A phenylalanine on a strand of the target, a bacterial SCP2 domain-containing protein, offers its aromatic ring to the nanobody we are following. Nearby helices add methionines and another phenylalanine to make an oily patch, with polar glutamines alongside.

The target sequence is: MATFNDLKSGLETAFVPEGAEGVEATIQINIEDLTNFYVDINDGNLTVEEGEHADPGLTLTFDSQETMEKVFSGDQQAAMGAFMQGKVKFSGDMGLGQKLGSVFKAPE

The starting nanobody is: QLQLVESGGGLVQAGGSLRLSCTASGSAALMGWFRQGPGKEREFVAVIVVSNDGAYYVDSVKGRFTISRDNAKNTLYLQMNSLKSEDTAVYYCAAIVDDPDNTRYWGKGTRVTVSS

Predicted structure:
């Protein structure tokens, strides 16, 4: 089971600044029984901070780290299965979630 | 509360095309198509994000299937081209609403049979 610092390091390594040009998004990511953190992307810059953002454009709540990894893996069948099974919940603009696919390379 | 009604299924020869429709009785945040082939589990086919029409597909249908919607008619479409025998399935319309539980709704399905 990863720590917040492990997840932050992974996101920083996977970040593709060129894919984030012109992107402005704040996304709250909650992983039940593990950590809550937010990702802020502002024109090629990434910020990842543990805790709750006051006004995210999108909140994604995962039942586990495994579910989060499936949703961000690029395996769209697994991701949609997780949404339909209730293993991930969202609130806000799902268009922002779509942008995450362009700003991070697939997990290794 | 959300009602989803599919139509457009039928029998088609391999290489042919069908267009499926799904009329929704209200608004959703995500809408999509799933299918269940004989002896198989229900699998994802395509989804559209209602706010911006961003579309996602399972790899096996990319380039052959197109998901779209008509916002004024609250109708979701699946254009299926170059159909193969493995596309034979019951196709289900699905929707997820942006409520606290992300309530999921399923249609009753429409059958597609692709003959060789």

Every structure and outcome here is a computed, presumably reasonable guess, and none has been measured. Residues are numbered sequentially along each chain, not by an antibody scheme.

That ring belongs to the target's Phe90, and the binder meets it with Ala29 and Leu30 from its first binding loop, CDR1, and Ile96, Asp98 and Asn102 from CDR3. CDR2 faces the target's Asp93, Met94 and Gln98, while framework residues lie against Gln76, Gln77, Met80 and Met84. Each mutant is built from and compared with the working design, the best so far, which is initially the starting nanobody.

G54L puts leucine into CDR2, where the binder's Gly54 just grazes the target's Gln98. The mutant ranks about the same and is not kept. Leucine also only brushes Gln98, while other binder contacts lapse: Val49 with Met94, Ser51 with Asp93, and Tyr56 with Gln98. Why these losses cost so little is unclear.

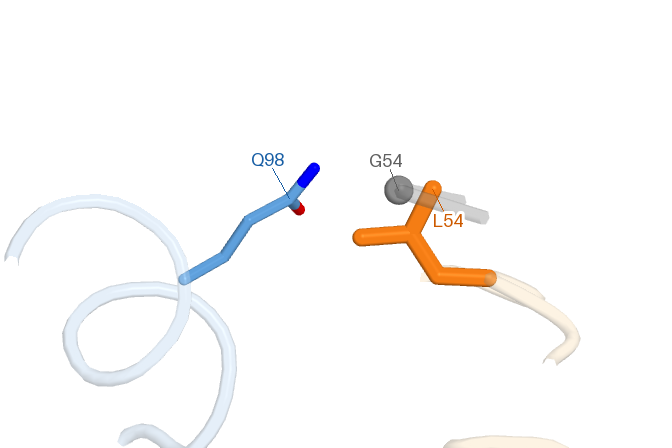
G54L is shown with the old residue in gray, the new side chain in orange and the target's Gln98 in blue. Here and below, any dashes link polar atoms that lie close in one sampled model; only those that persist from model to model count as bonds in the text.

G54S tries a small polar side chain at the same glycine beside Gln98. The predicted effect is neutral, so glycine stays. Serine hydrogen-bonds to the target's Gln98, but the binder's Val49 and Ser51 again lose Met94 and Asp93, and the changes may simply cancel.

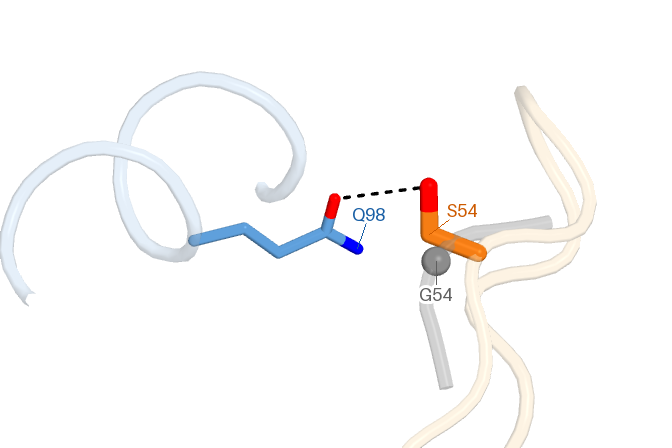
G54S appears beside the target's Gln98.

In CDR1, L30N replaces a leucine that rests against the target's Phe90. The modelled interaction gets weaker, and the complex has no reliable predicted arrangement. Asparagine is close to leucine in size, but its amide prefers water or hydrogen-bond partners, so it is probably a poor match for this oily patch.

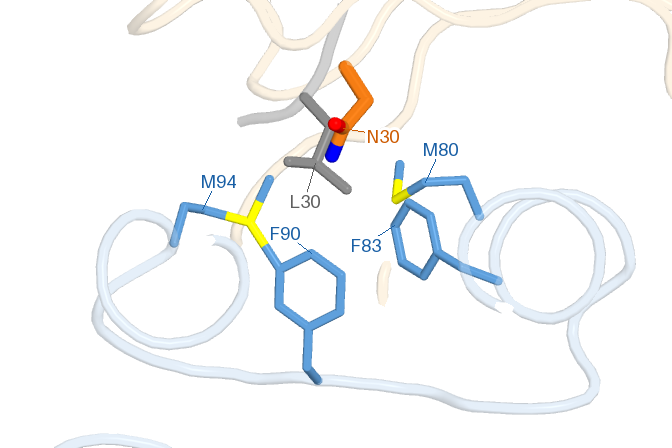
L30N is shown with the target's Met80, Phe83, Phe90 and Met94.

L30Q exchanges that same leucine on Phe90 for glutamine, a longer amide. It ranks worse than the working design. The binder's placement is again uncertain, but extra reach apparently does not make up for lost hydrocarbon surface.

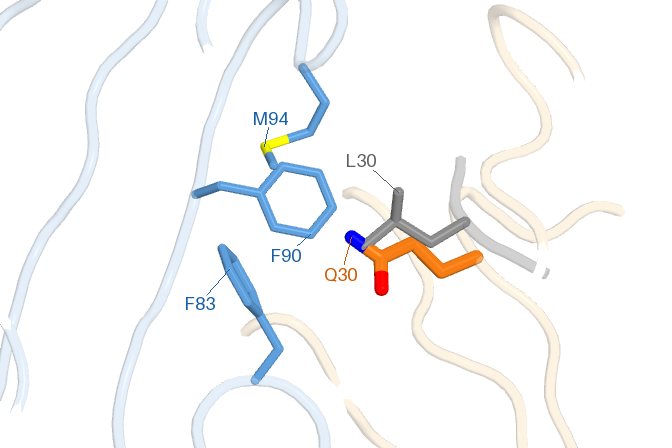
The target's Phe83, Phe90 and Met94 are drawn around L30Q.

R104Y alters CDR3, where the binder's Arg104 lies along the target's Met84 and hydrogen-bonds to its backbone. The predicted effect is negative. No trustworthy geometry emerges, though a rigid ring may be unable to combine packing and backbone bonding as a flexible, positively charged chain can.

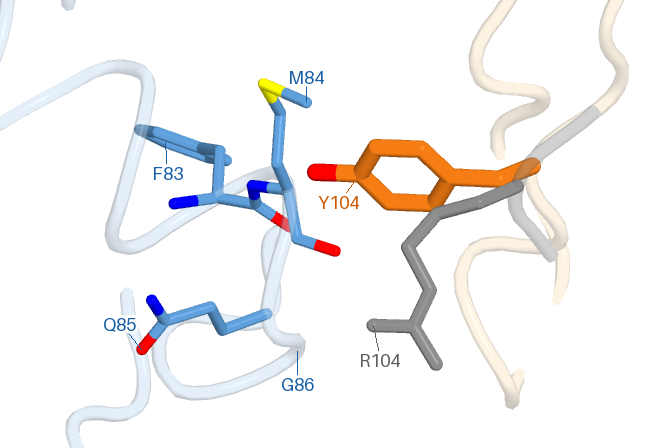
R104Y is shown with the target's Phe83, Met84, Gln85 and Gly86.

With L30T, the binder's leucine against Phe90 becomes a short, branched threonine. This mutant ranks worse, and its contacts cannot be read with confidence. Polar side chains of differing shapes have now fallen short here, which suggests that leucine's nonpolar bulk is what counts.

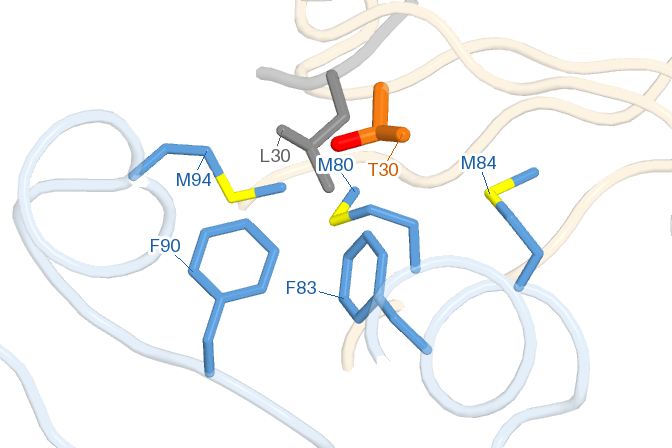
L30T appears with the target's Met80, Phe83, Met84, Phe90 and Met94.

N102R changes a CDR3 asparagine that nestles against the target's Lys89 and Phe90 and hydrogen-bonds to the Phe90 backbone. The modelled interaction gets much weaker, with no dependable structure to inspect. Arginine is probably too long to reproduce that close approach to the strand, and it would bring positive charge near Lys89.

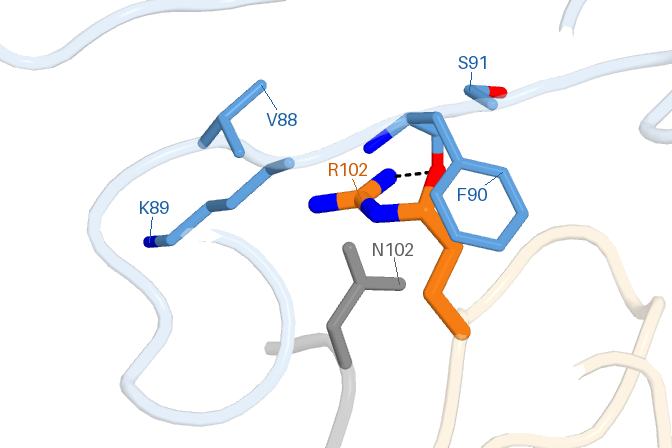
N102R is shown along the target's Val88, Lys89, Phe90 and Ser91.

D53G removes a CDR2 aspartate that has no lasting contact with the target. The ranking is essentially unchanged, and the substitution is set aside. Glycine makes no steady contact either, so neither the lost charge nor the added flexibility seems to matter much.

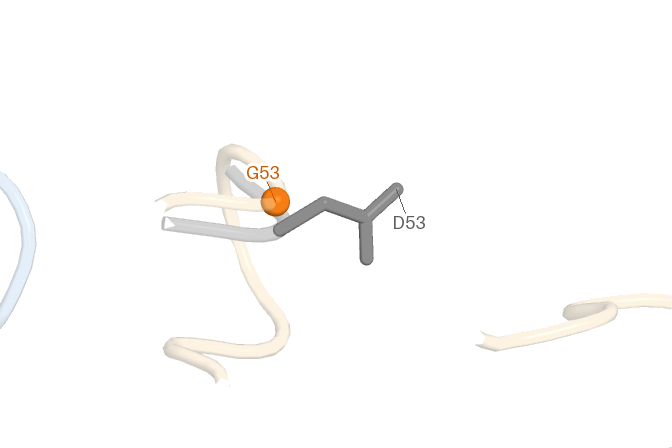
D53G is shown with no target residue near enough to draw.

N102D keeps the shape of the asparagine that touches the target's Lys89 and Phe90, but turns its amide into a carboxylate. The predicted effect is negative, and the binding geometry is left in doubt. One might expect Lys89 to welcome the charge. However, aspartate's side chain cannot donate a hydrogen bond, which may be what the Phe90 backbone needs.

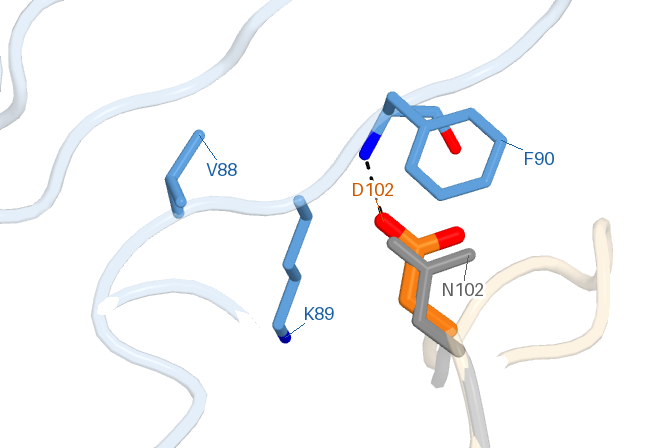
The target's Val88, Lys89 and Phe90 accompany N102D.

A55T enlarges a CDR2 alanine that makes no consistent contact with the target. The modelled interaction holds about level. Threonine only skims the target's Gln98, probably too lightly to matter, and the starting nanobody remains the working design.

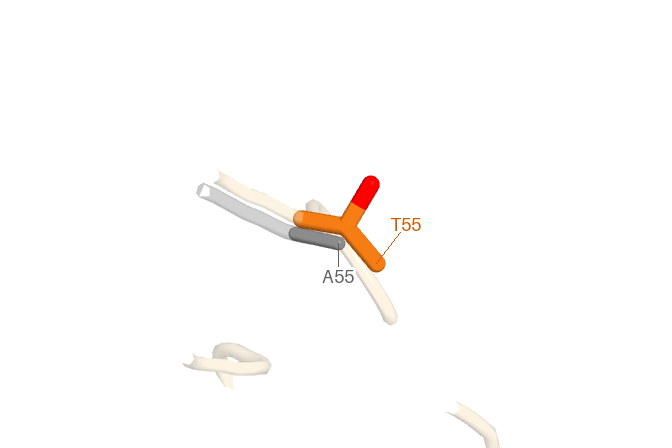
A55T appears without any target residue in drawing range.

Next door, Y56R replaces a binder tyrosine that leans on the target's Gln76 and Gln98. The mutant ranks far better and becomes the working design. Arginine keeps the packing against Gln76 and hydrogen-bonds to the Gln98 backbone, while the binder's Phe44 gains a backbone hydrogen bond to Gln77. A long, flexible chain tipped with hydrogen-bond donors plausibly suits this polar part of the site better than a ring does.

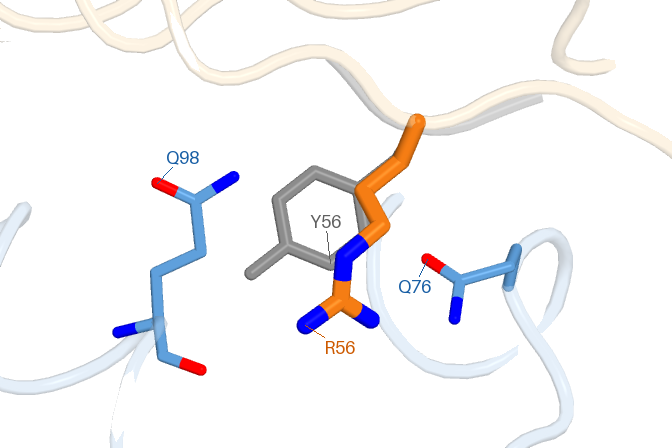
Y56R is shown with the target's Gln76 and Gln98.

A55T is now tried alongside Arg56, in a design where the binder's Ala55 lightly touches the target's Gln98. The predicted effect is negligible, so alanine stays. Threonine makes the same glancing contact and seems to find no use for its hydroxyl.

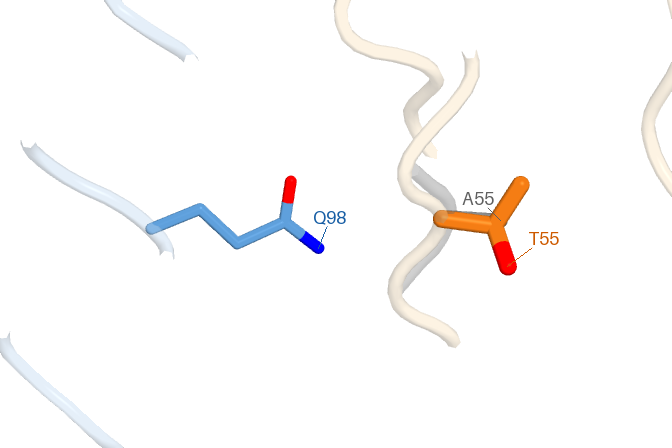
A55T is drawn next to the target's Gln98.

R104K swaps one positive side chain for another, at the arginine that lies on the target's Met84 and bonds to its backbone. The modelled interaction gets stronger, and Lys104 joins Arg56 in the working design. Lysine still rests on Met84, but its hydrogen bond goes to the Phe83 backbone instead, and the binder's Ile96 loses its contact with Phe83. The compact amine may fit this stretch of backbone more comfortably than arginine's broad tip.

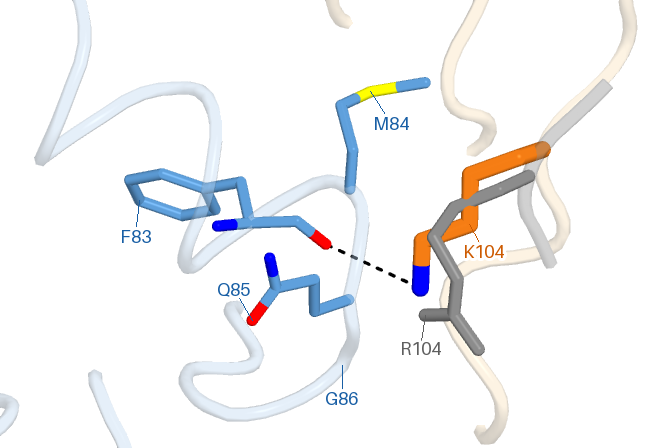
R104K appears with the target's Phe83, Met84, Gln85 and Gly86.

I96R puts a long, charged side chain in place of the CDR3 isoleucine that sits against the target's Met84 and Phe90. It ranks far worse than the working design, and the binder cannot be placed with confidence. Burying a bulky charge among nonpolar side chains is the likely problem.

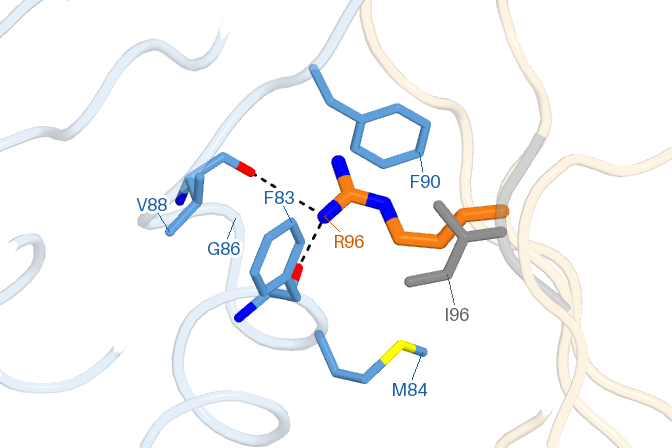
I96R is shown among the target's Phe83, Met84, Gly86, Val88 and Phe90.

N102Y brings an aromatic ring to the position where asparagine contacts the target's Lys89 and bonds to the Phe90 backbone. The predicted effect is strongly negative. Without a reliable structure the reason is a guess, but tyrosine may be too large to sit close to the strand and preserve that bond.

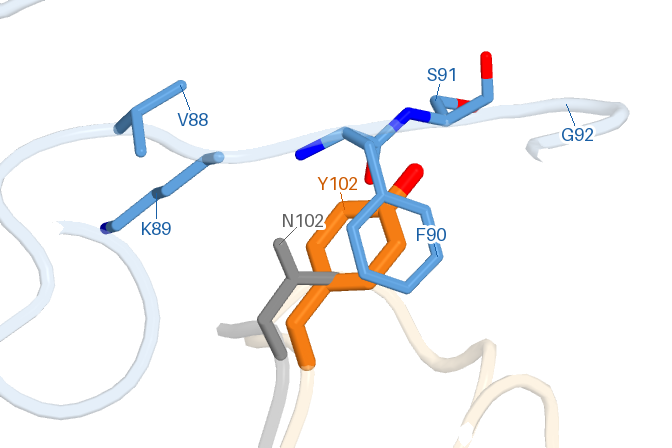
N102Y is overlaid on the earlier design's pose, with the target's Val88 through Gly92.

I96E offers a negative charge in place of the isoleucine on the target's Met84 and Phe90. The modelled interaction gets weaker. Glutamate still touches Phe90 but lets go of Met84. The binder's Asn52 and Lys104 also lose their hydrogen bonds to Gln98 and the Phe83 backbone, although its Val58 picks up a contact with Gln77. Since either charge fares worse than isoleucine, this spot probably calls for a nonpolar side chain.

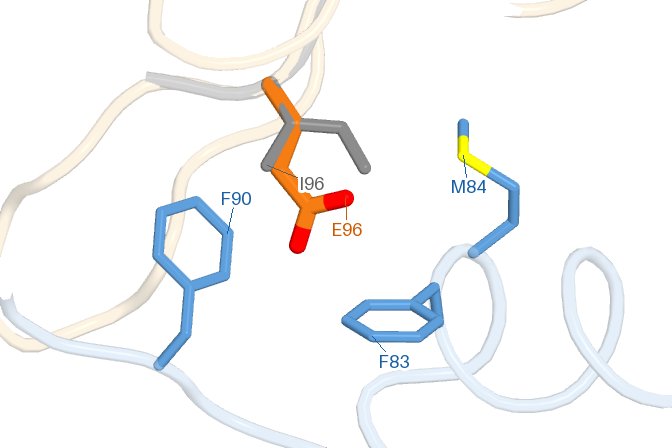
The target's Phe83, Met84 and Phe90 are drawn with I96E.

V49G strips the side chain from a CDR2 valine that, in the working design, presses against the target's Met94 and Gln98. This mutant ranks far worse. Glycine holds no steady contact there, and although the binder's Gly54 gains a backbone hydrogen bond to Gln98, its Asn52 and Lys104 lose their bonds to Gln98 and Phe83. Valine probably both fills space against Met94 and helps hold the loop in shape.

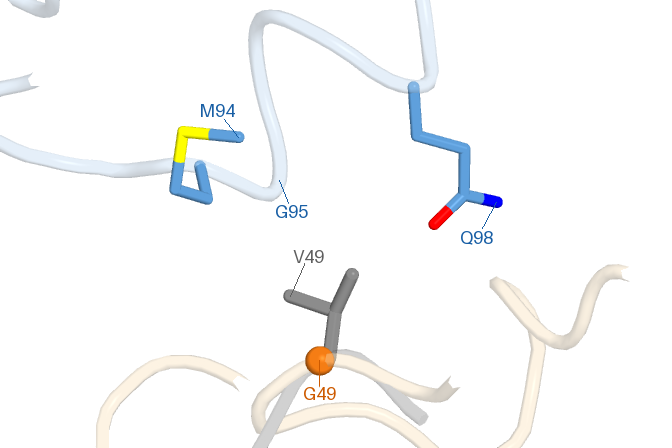
V49G is shown with the target's Met94, Gly95 and Gln98.

The best design overall carries Y56R and R104K. It ranks far better than the starting nanobody, and its interface is predicted with confidence.

Its sequence is: QLQLVESGGGLVQAGGSLRLSCTASGSAALMGWFRQGPGKEREFVAVIVVSNDGARYVDSVKGRFTISRDNAKNTLYLQMNSLKSEDTAVYYCAAIVDDPDNTKYWGKGTRVTVSS

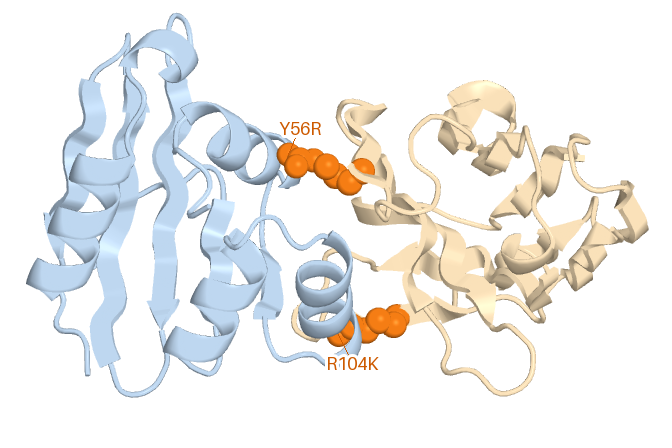
The whole final complex has the target in pale blue and the binder in pale orange, with the Y56R and R104K side chains as orange spheres.

Against this target, the predictions favor a binder that covers the oily patch with nonpolar side chains: Leu30 on the target's Phe90 and Met94, Ile96 on Met84 and Phe90, and Val49 on Met94. The binder's Phe34, Phe44, Val47 and Trp106 extend that cover over Met80 and Met84, though no substitution tests them.

Around the patch, the predictions favor hydrogen-bond donors sized to reach the target's backbone: asparagine at binder position 102 for Phe90, lysine at 104 for Phe83, and arginine at 56 for Gln98. Binder positions 53 to 55 seem indifferent to the substitutions tried. The things to avoid, as modelled, are polar residues at 30, charge at 96, loss of the side chain at 49, tyrosine at 104, and a bulky or acidic replacement at 102.